A tyrosine on a loop of the target, a Post-SET domain-containing protein from Paenibacillaceae, meets side chains from both the first and third helices of a 76-residue minibinder. The site also includes a leucine, several aspartates and a loop rich in cysteine and glycine.

Target sequence: MLDVSIKGWSHDKDLQIIQADVLMAVDDSVLVEEPLCVDVGLPAFLYSALYDTTPNRFAPPDQWERMPFFVCGCGDPECRGFSFVVNHQAEQQVELIAVEERTDGTYRELETHMIPSMDYRKQVVAIGETYLQFIKELDYRPYLADTVKVVEDLVHQIHQQIRSDLDGSS

Starting binder: SLVKRFREKAEEGIDLVEEVEESGVLTEEAEERLDEIADDLQEILDRIPPDNPEKRLFKIAARFFRVKVRKLKENQ

Co-folded model of the target and the binder:
Amino acid sequence: MLDVSIKGWSHDKDLQIIQADVLMAVDDSVLVEEPLCVDVGLPAFLYSALYDTTPNRFAPPDQWERMPFFVCGCGDPECRGFSFVVNHQAEQQVELIAVEERTDGTYRELETHMIPSMDYRKQVVAIGETYLQFIKELDYRPYLADTVKVVEDLVHQIHQQIRSDLDGSS
Amino acid sequence: SLVKRFREKAEEGIDLVEEVEESGVLTEEAEERLDEIADDLQEILDRIPPDNPEKRLFKIAARFFRVKVRKLKENQ
């Protein structure tokens, strides 16, 4: 069972970065447990609820769908490249693969989890909604000015997909 | 302190980006200043010790600022 918990939201006004304490686990396996700059990979995280994703820690961050989620977004080649591959599978399953991204662009697969698509989408969209609620009243000026719009659009699309899945499967 | 200097320079950069976006015009003077700020951010960052708890956050900020400047130039 997937469990994504993001708490302790804060806005760093000088740097215009949104930070929070991130916990992501599948069953007893803790995949992420650390404070992070949540807005670095949030668009990619939301995108993964709809489409297959393969991260590239060296992609420009304005190619948001390629950013690793919930890892250091510093771009330093000497930094550890822990990230995730997401594949949508038959029978309404999401394959979540923890990987080590190497500096030569190859991956080493660390562990694989199968998550029901509806559970994955509901967990992911809830994080997007919490983000949008948190920044709603802030004087927030993200470096990539379209970040908020991208998140809003993806949250809407995920809700539409959830609705479509319920209508088609009942 | 280096941390304070980084934060002040970053705020200056964010303010200038906002001015450029509001006007819709990237003047030669603004472009030169943005490039200068990006270089200053990197110079300050390089001097911050690797064990400083804010250094990773500053790396992210400097990286994203350079991407933003590049995107502003491409929109001309």

All structures and binding changes here are computational predictions, not experimental observations. Every swap is in the binder, and each candidate is built on the running best, initially the starting binder.

## Candidate 1: R63W

Binder R63, in helix 3, hydrogen-bonds to the target backbone at A59 and G73 and rests against target P61 and G75. Here's what R63W does to this binder: it sharply lowers predicted affinity. The tryptophan lies against target V40 and V71 without those hydrogen bonds, and binder K59 loses its salt bridge to target D76. New contacts from binder F64 and K68 apparently cannot compensate.

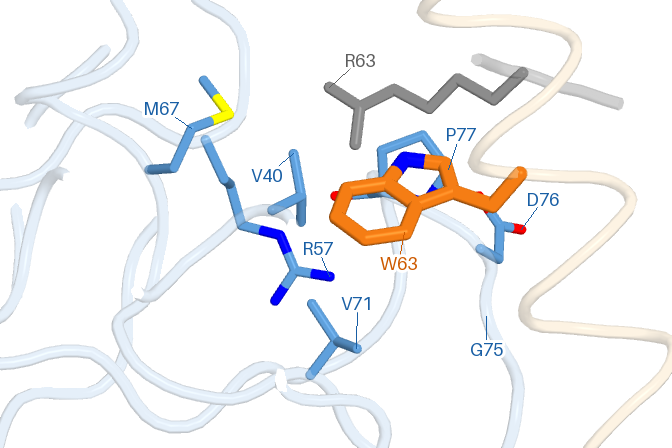
R63W near target V40, V71 and G75, with the old side chain gray, the new one orange and target residues blue. Each close-up shows one of several predicted models, with close polar atoms joined by dashes; a bond that most other predictions lack is treated as absent in the text.

## Candidate 2: E11N

Binder E11, in helix 1, sits close to another negative charge, target D14. The E11N variant is predicted to bind about as strongly as the running best. Asparagine removes the repulsion and hydrogen-bonds to D14, seemingly too little to matter, and the swap is not kept.

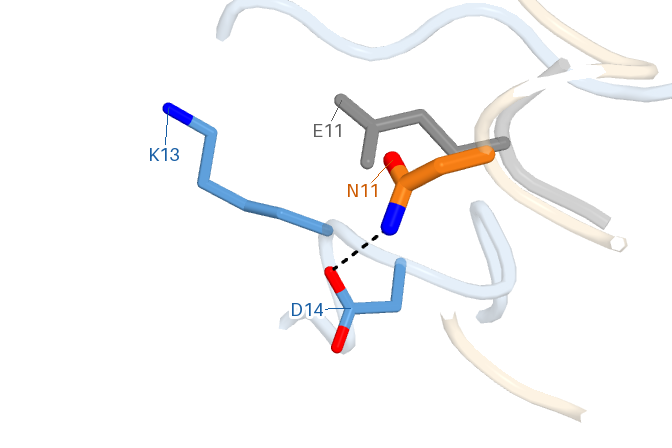
E11N beside target K13 and D14.

## Candidate 3: F6M

Binder F6, in helix 1, leans on target L15. Here is the call for F6M: predicted binding is flat, so F6 stays. Methionine makes no lasting target contact, which suggests that this particular contact with L15 is dispensable.

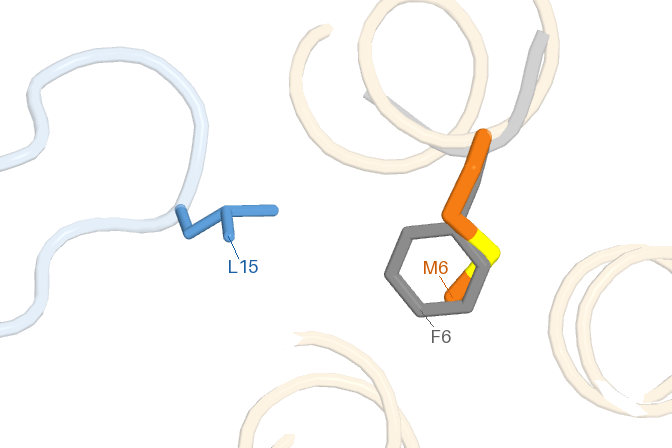
F6M with target L15.

## Candidate 4: R63I

R63I puts a branched hydrocarbon in place of the arginine that bonds to the target backbone. The swap greatly lowers modelled affinity. No reliable bound arrangement emerges, so there are no new contacts to interpret, but an isoleucine side chain cannot supply arginine's hydrogen bonds.

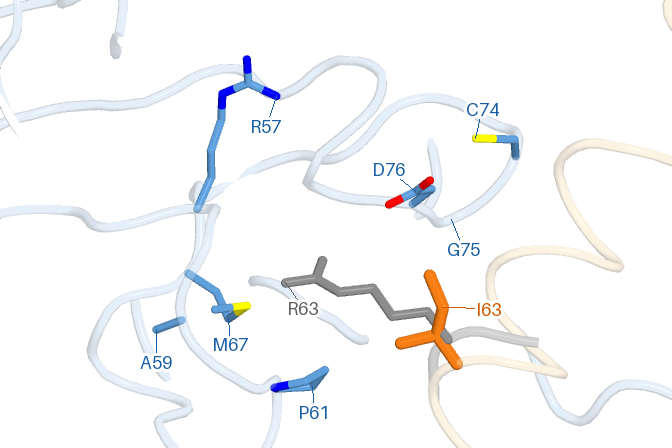
R63I among target A59, P61 and G75.

## Candidate 5: E11W, I14Y, L57P and F65Y

In helix 1, binder E11 faces target D14, and binder I14 touches target L15, Q16 and Y143. In helix 3, binder L57 covers target L15, I17 and Q19, and binder F65 meets target Y143. In the prediction, this variant seems to bind less strongly than the running best.

Both new tyrosines contact target Y143, but W11 and P57 only graze the target, and binder D15 loses its salt bridge to target R141. Proline may also unsettle the helix, though no single swap can be blamed.

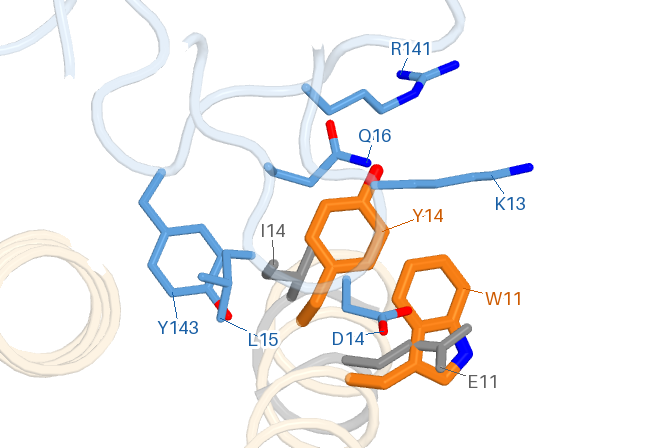
I14Y and E11W near target D14, Q16, R141 and Y143.

## Candidate 6: E11R

E11R reverses the charge of the glutamate next to target D14. Here is the call: predicted binding is up. The arginine lies along D14 and forms a salt bridge with it. Since neutral asparagine makes little difference, the gain probably comes from adding attraction beyond merely removing repulsion. E11R joins the running best.

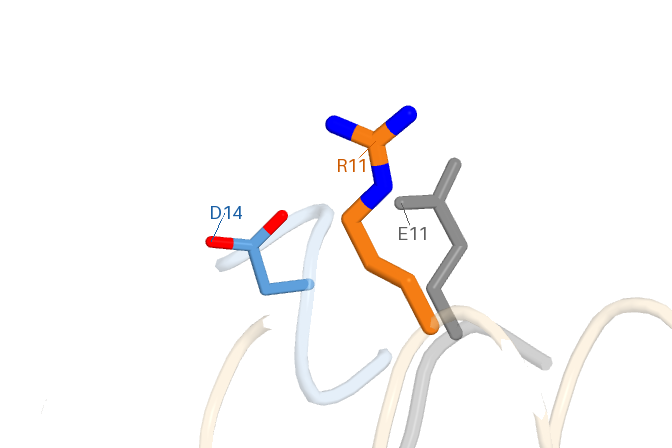
E11R beside target D14.

## Candidate 7: R7N

Binder R7, a helical turn away, forms salt bridges with target D12 and D14. Here's what R7N does: it lowers computed affinity. Asparagine still touches D14 but makes neither bridge, again suggesting that this acidic patch prefers a positive partner.

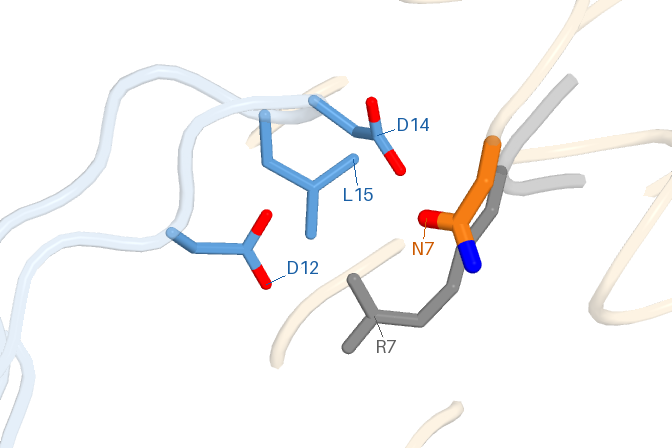
R7N with target D12, D14 and L15.

## Candidate 8: R63V

In the running best, binder R63 retains its bonds to the target backbone and touches target P61, C74 and G75. The R63V variant is expected to bind far less strongly. The complex cannot be placed with confidence; valine, like isoleucine, presumably lacks the reach and hydrogen-bond donors needed here.

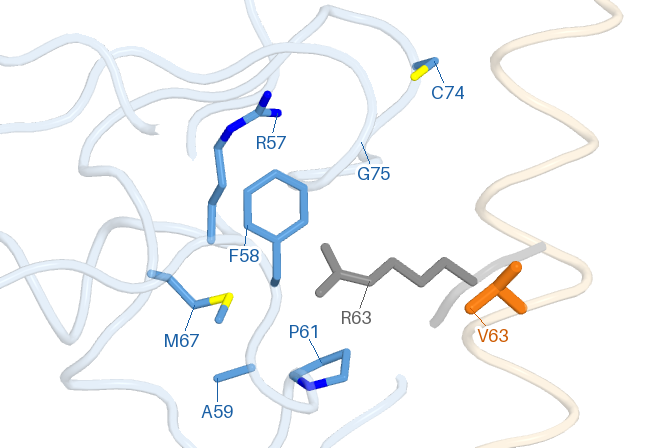
R63V among target A59, P61, C74 and G75.

## Candidate 9: E18G, E21K, F64Y and R70L

In helix 1, binder E18 pairs with target R141, and binder E21 brushes target A145. In helix 3, binder F64 nestles against target V40, P61 and Y143, and binder R70 pairs with target D62. The call for these swaps: modelled binding is down.

Y64 keeps the same partners, while G18, K21 and L70 make no persistent target contact. The lost salt bridges or glycine's poor fit to a helix could be responsible, but the effects cannot be separated.

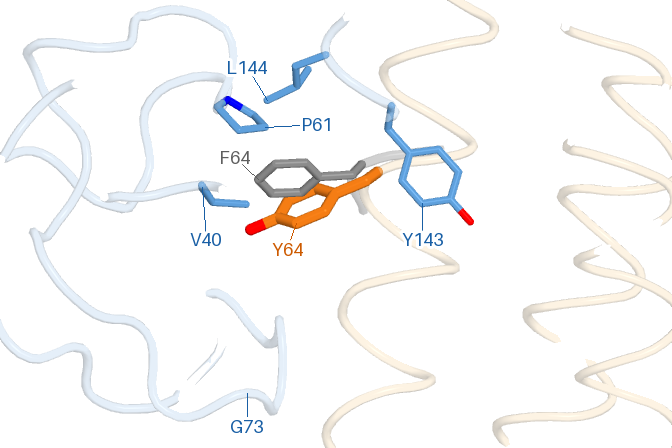
F64Y surrounded by target V40, P61, Y143 and L144.

## Candidate 10: A10I

Binder A10, in helix 1, only skims target D14 and L15. A10I raises predicted affinity and is carried forward. Isoleucine lightly touches the same residues and target Y143. Binder R7 gains contact with L15, while binder I14 and L57 lose some of their packing. The larger side chain may fill spare room, but the contacts do not clearly explain the gain.

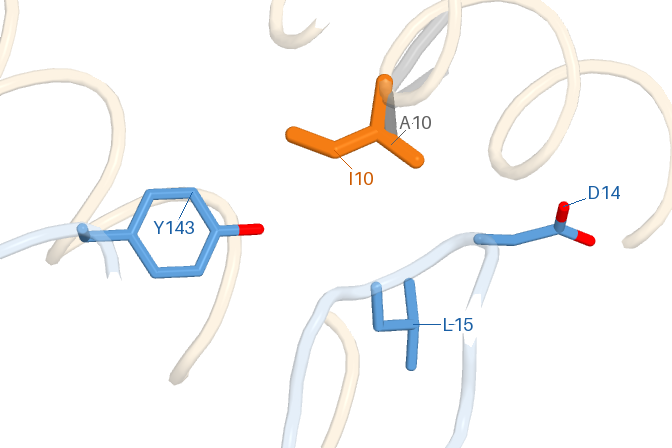
A10I near target D14, L15 and Y143.

## Candidate 11: V67A

Binder V67, in helix 3, rests on target P61. It seems from the prediction that the V67A variant binds about as strongly as the running best. Alanine still reaches P61, so the extra bulk probably adds little. V67 stays.

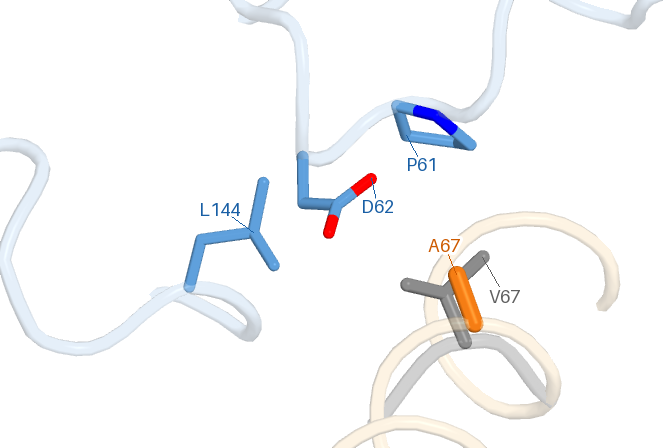
V67A with target P61, D62 and L144.

## Candidate 12: A61M

Binder A61, in helix 3, sits against target L15. Here is the call for A61M: predicted binding is far down. No dependable model of the complex results. A plausible reading is that the helix lies too close to the target here to admit a long side chain.

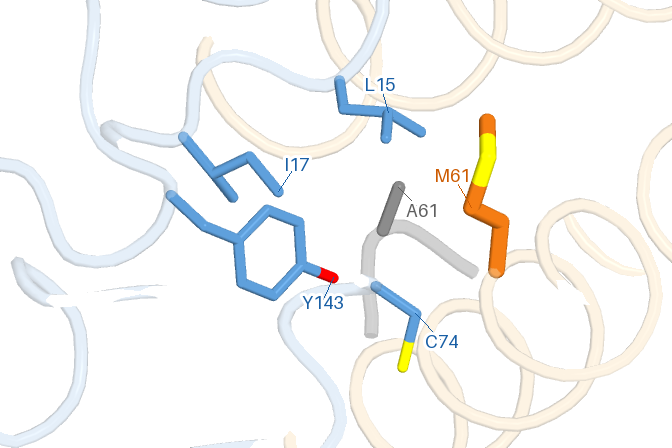
A61M among target L15, I17, C74 and Y143.

## Candidate 13: E18Y, P50D, I60V and K68Q

Binder E18 forms a salt bridge with target R141, while binder P50, in a loop, has no stable target partner. In helix 3, binder I60 touches target I17, C37 and C74, and binder K68 grazes target Y143 and A145. Together, these swaps raise computed affinity, and all four enter the running best.

Y18 lies against target R141, D50 stays off the interface, and V60 meets target I17, G73 and C74. Q68 rests on target Y143 and hydrogen-bonds to its backbone. That bond is an appealing explanation, but no candidate tests it alone.

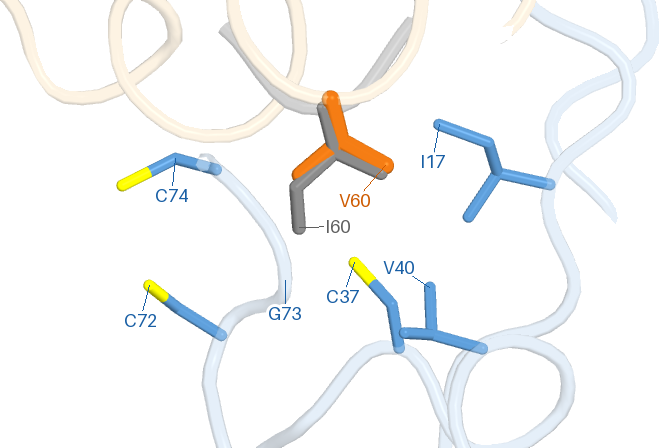
I60V near target I17, C37, G73 and C74.

## Candidate 14: R56I

Binder R56, in helix 3, contacts target C72. The R56I variant is predicted to bind about as well as the running best and is not kept. Isoleucine only brushes target C72 and C74, while binder R63 regains contact with C74. The charge at position 56 appears to contribute little.

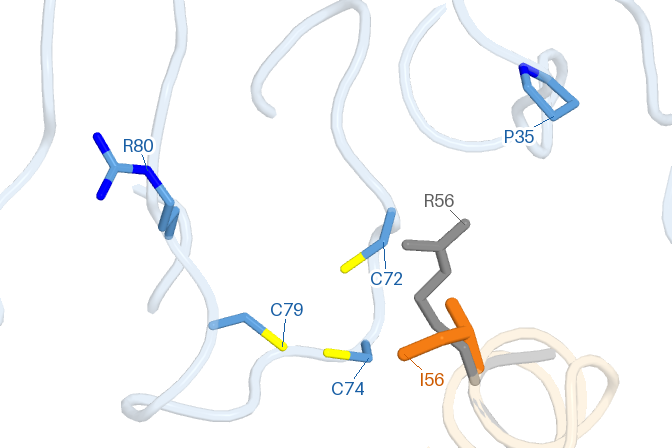
R56I beside target C72, C74 and C79.

## Candidate 15: E32R

Binder E32, in helix 2, has no regular contact with the target. The call for E32R: computed binding is flat, and E32 stays. The arginine finds no target partner either, which likely explains why this charge reversal has so little effect.

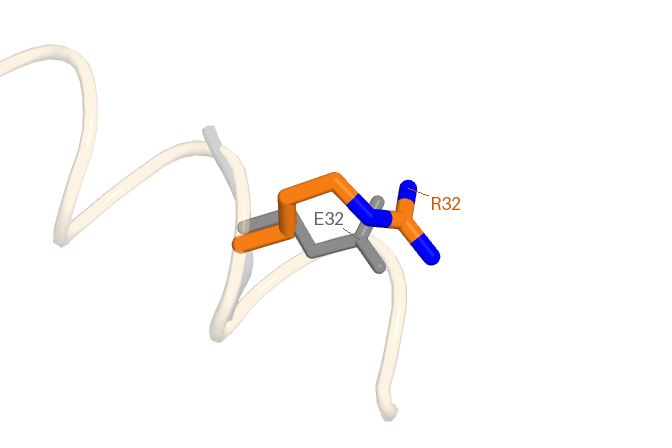
E32R, with no target residue near enough to draw.

## Candidate 16: F6S

F6S replaces the ring that leans on target L15 with a small polar side chain. Here's what it does: it lowers predicted affinity. Serine makes no lasting target contact. Binder R7 loses packing against target D14, and binder A61 against L15, although binder I10 now meets L15. Methionine also gives up the direct contact without penalty, so hydrophobic bulk here may serve mainly to position neighboring binder residues.

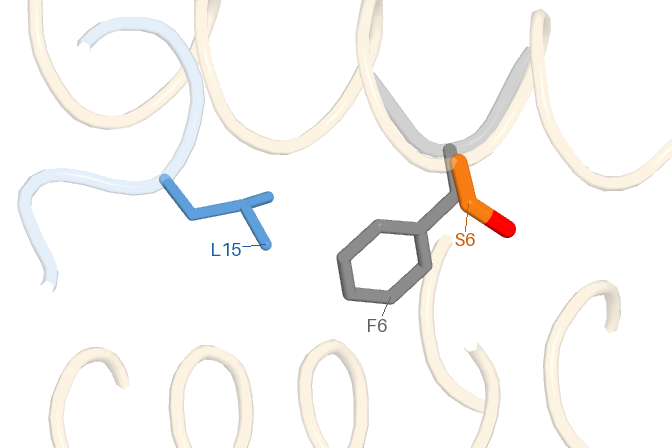
F6S with target L15.

## What this target wants from a binder

The best design overall is candidate 13, carrying A10I, E11R, E18Y, P50D, I60V and K68Q. It is predicted to bind far better than the start, with a confidently modelled interface.

Final binder: SLVKRFREKIREGIDLVYEVEESGVLTEEAEERLDEIADDLQEILDRIPDDNPEKRLFKVAARFFRVQVRKLKENQ

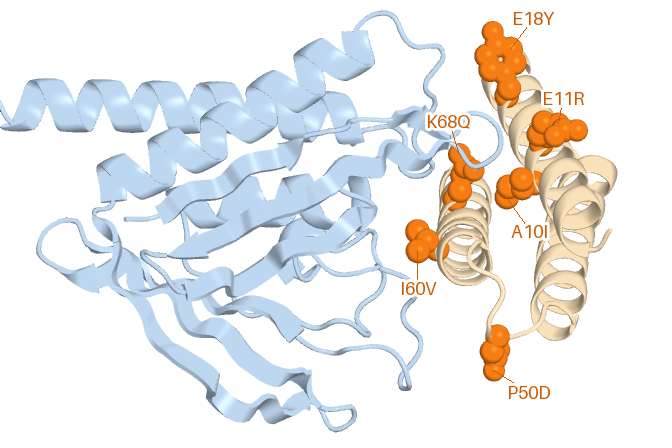
The final complex, with the target pale blue, the binder pale orange and side chains that differ from the start as orange spheres.

The predictions strongly favor arginine at binder position 63, which in the final design hydrogen-bonds to the backbone of target R57, A59 and G73. They also favor a small residue at 61, against target L15. On helix 1, they prefer arginines at 7 and 11 facing the acidic patch of target D12 and D14, isoleucine over alanine at 10, and a sizeable hydrophobic side chain at 6.

Binder I14, L57, F58, F64 and F65 provide hydrophobic contact around target L15 and Y143, though none is tested alone. Binder Y18, D50, V60 and Q68 are supported only as a set, and positions 32, 56 and 67 tolerate the swaps tried.

The predictions argue against hydrophobic replacements at 63, bulk at 61, loss of the positive charge at 7 and a small polar residue at 6. With less certainty, since these come only in combinations, they also discourage proline or glycine in the contacting helices.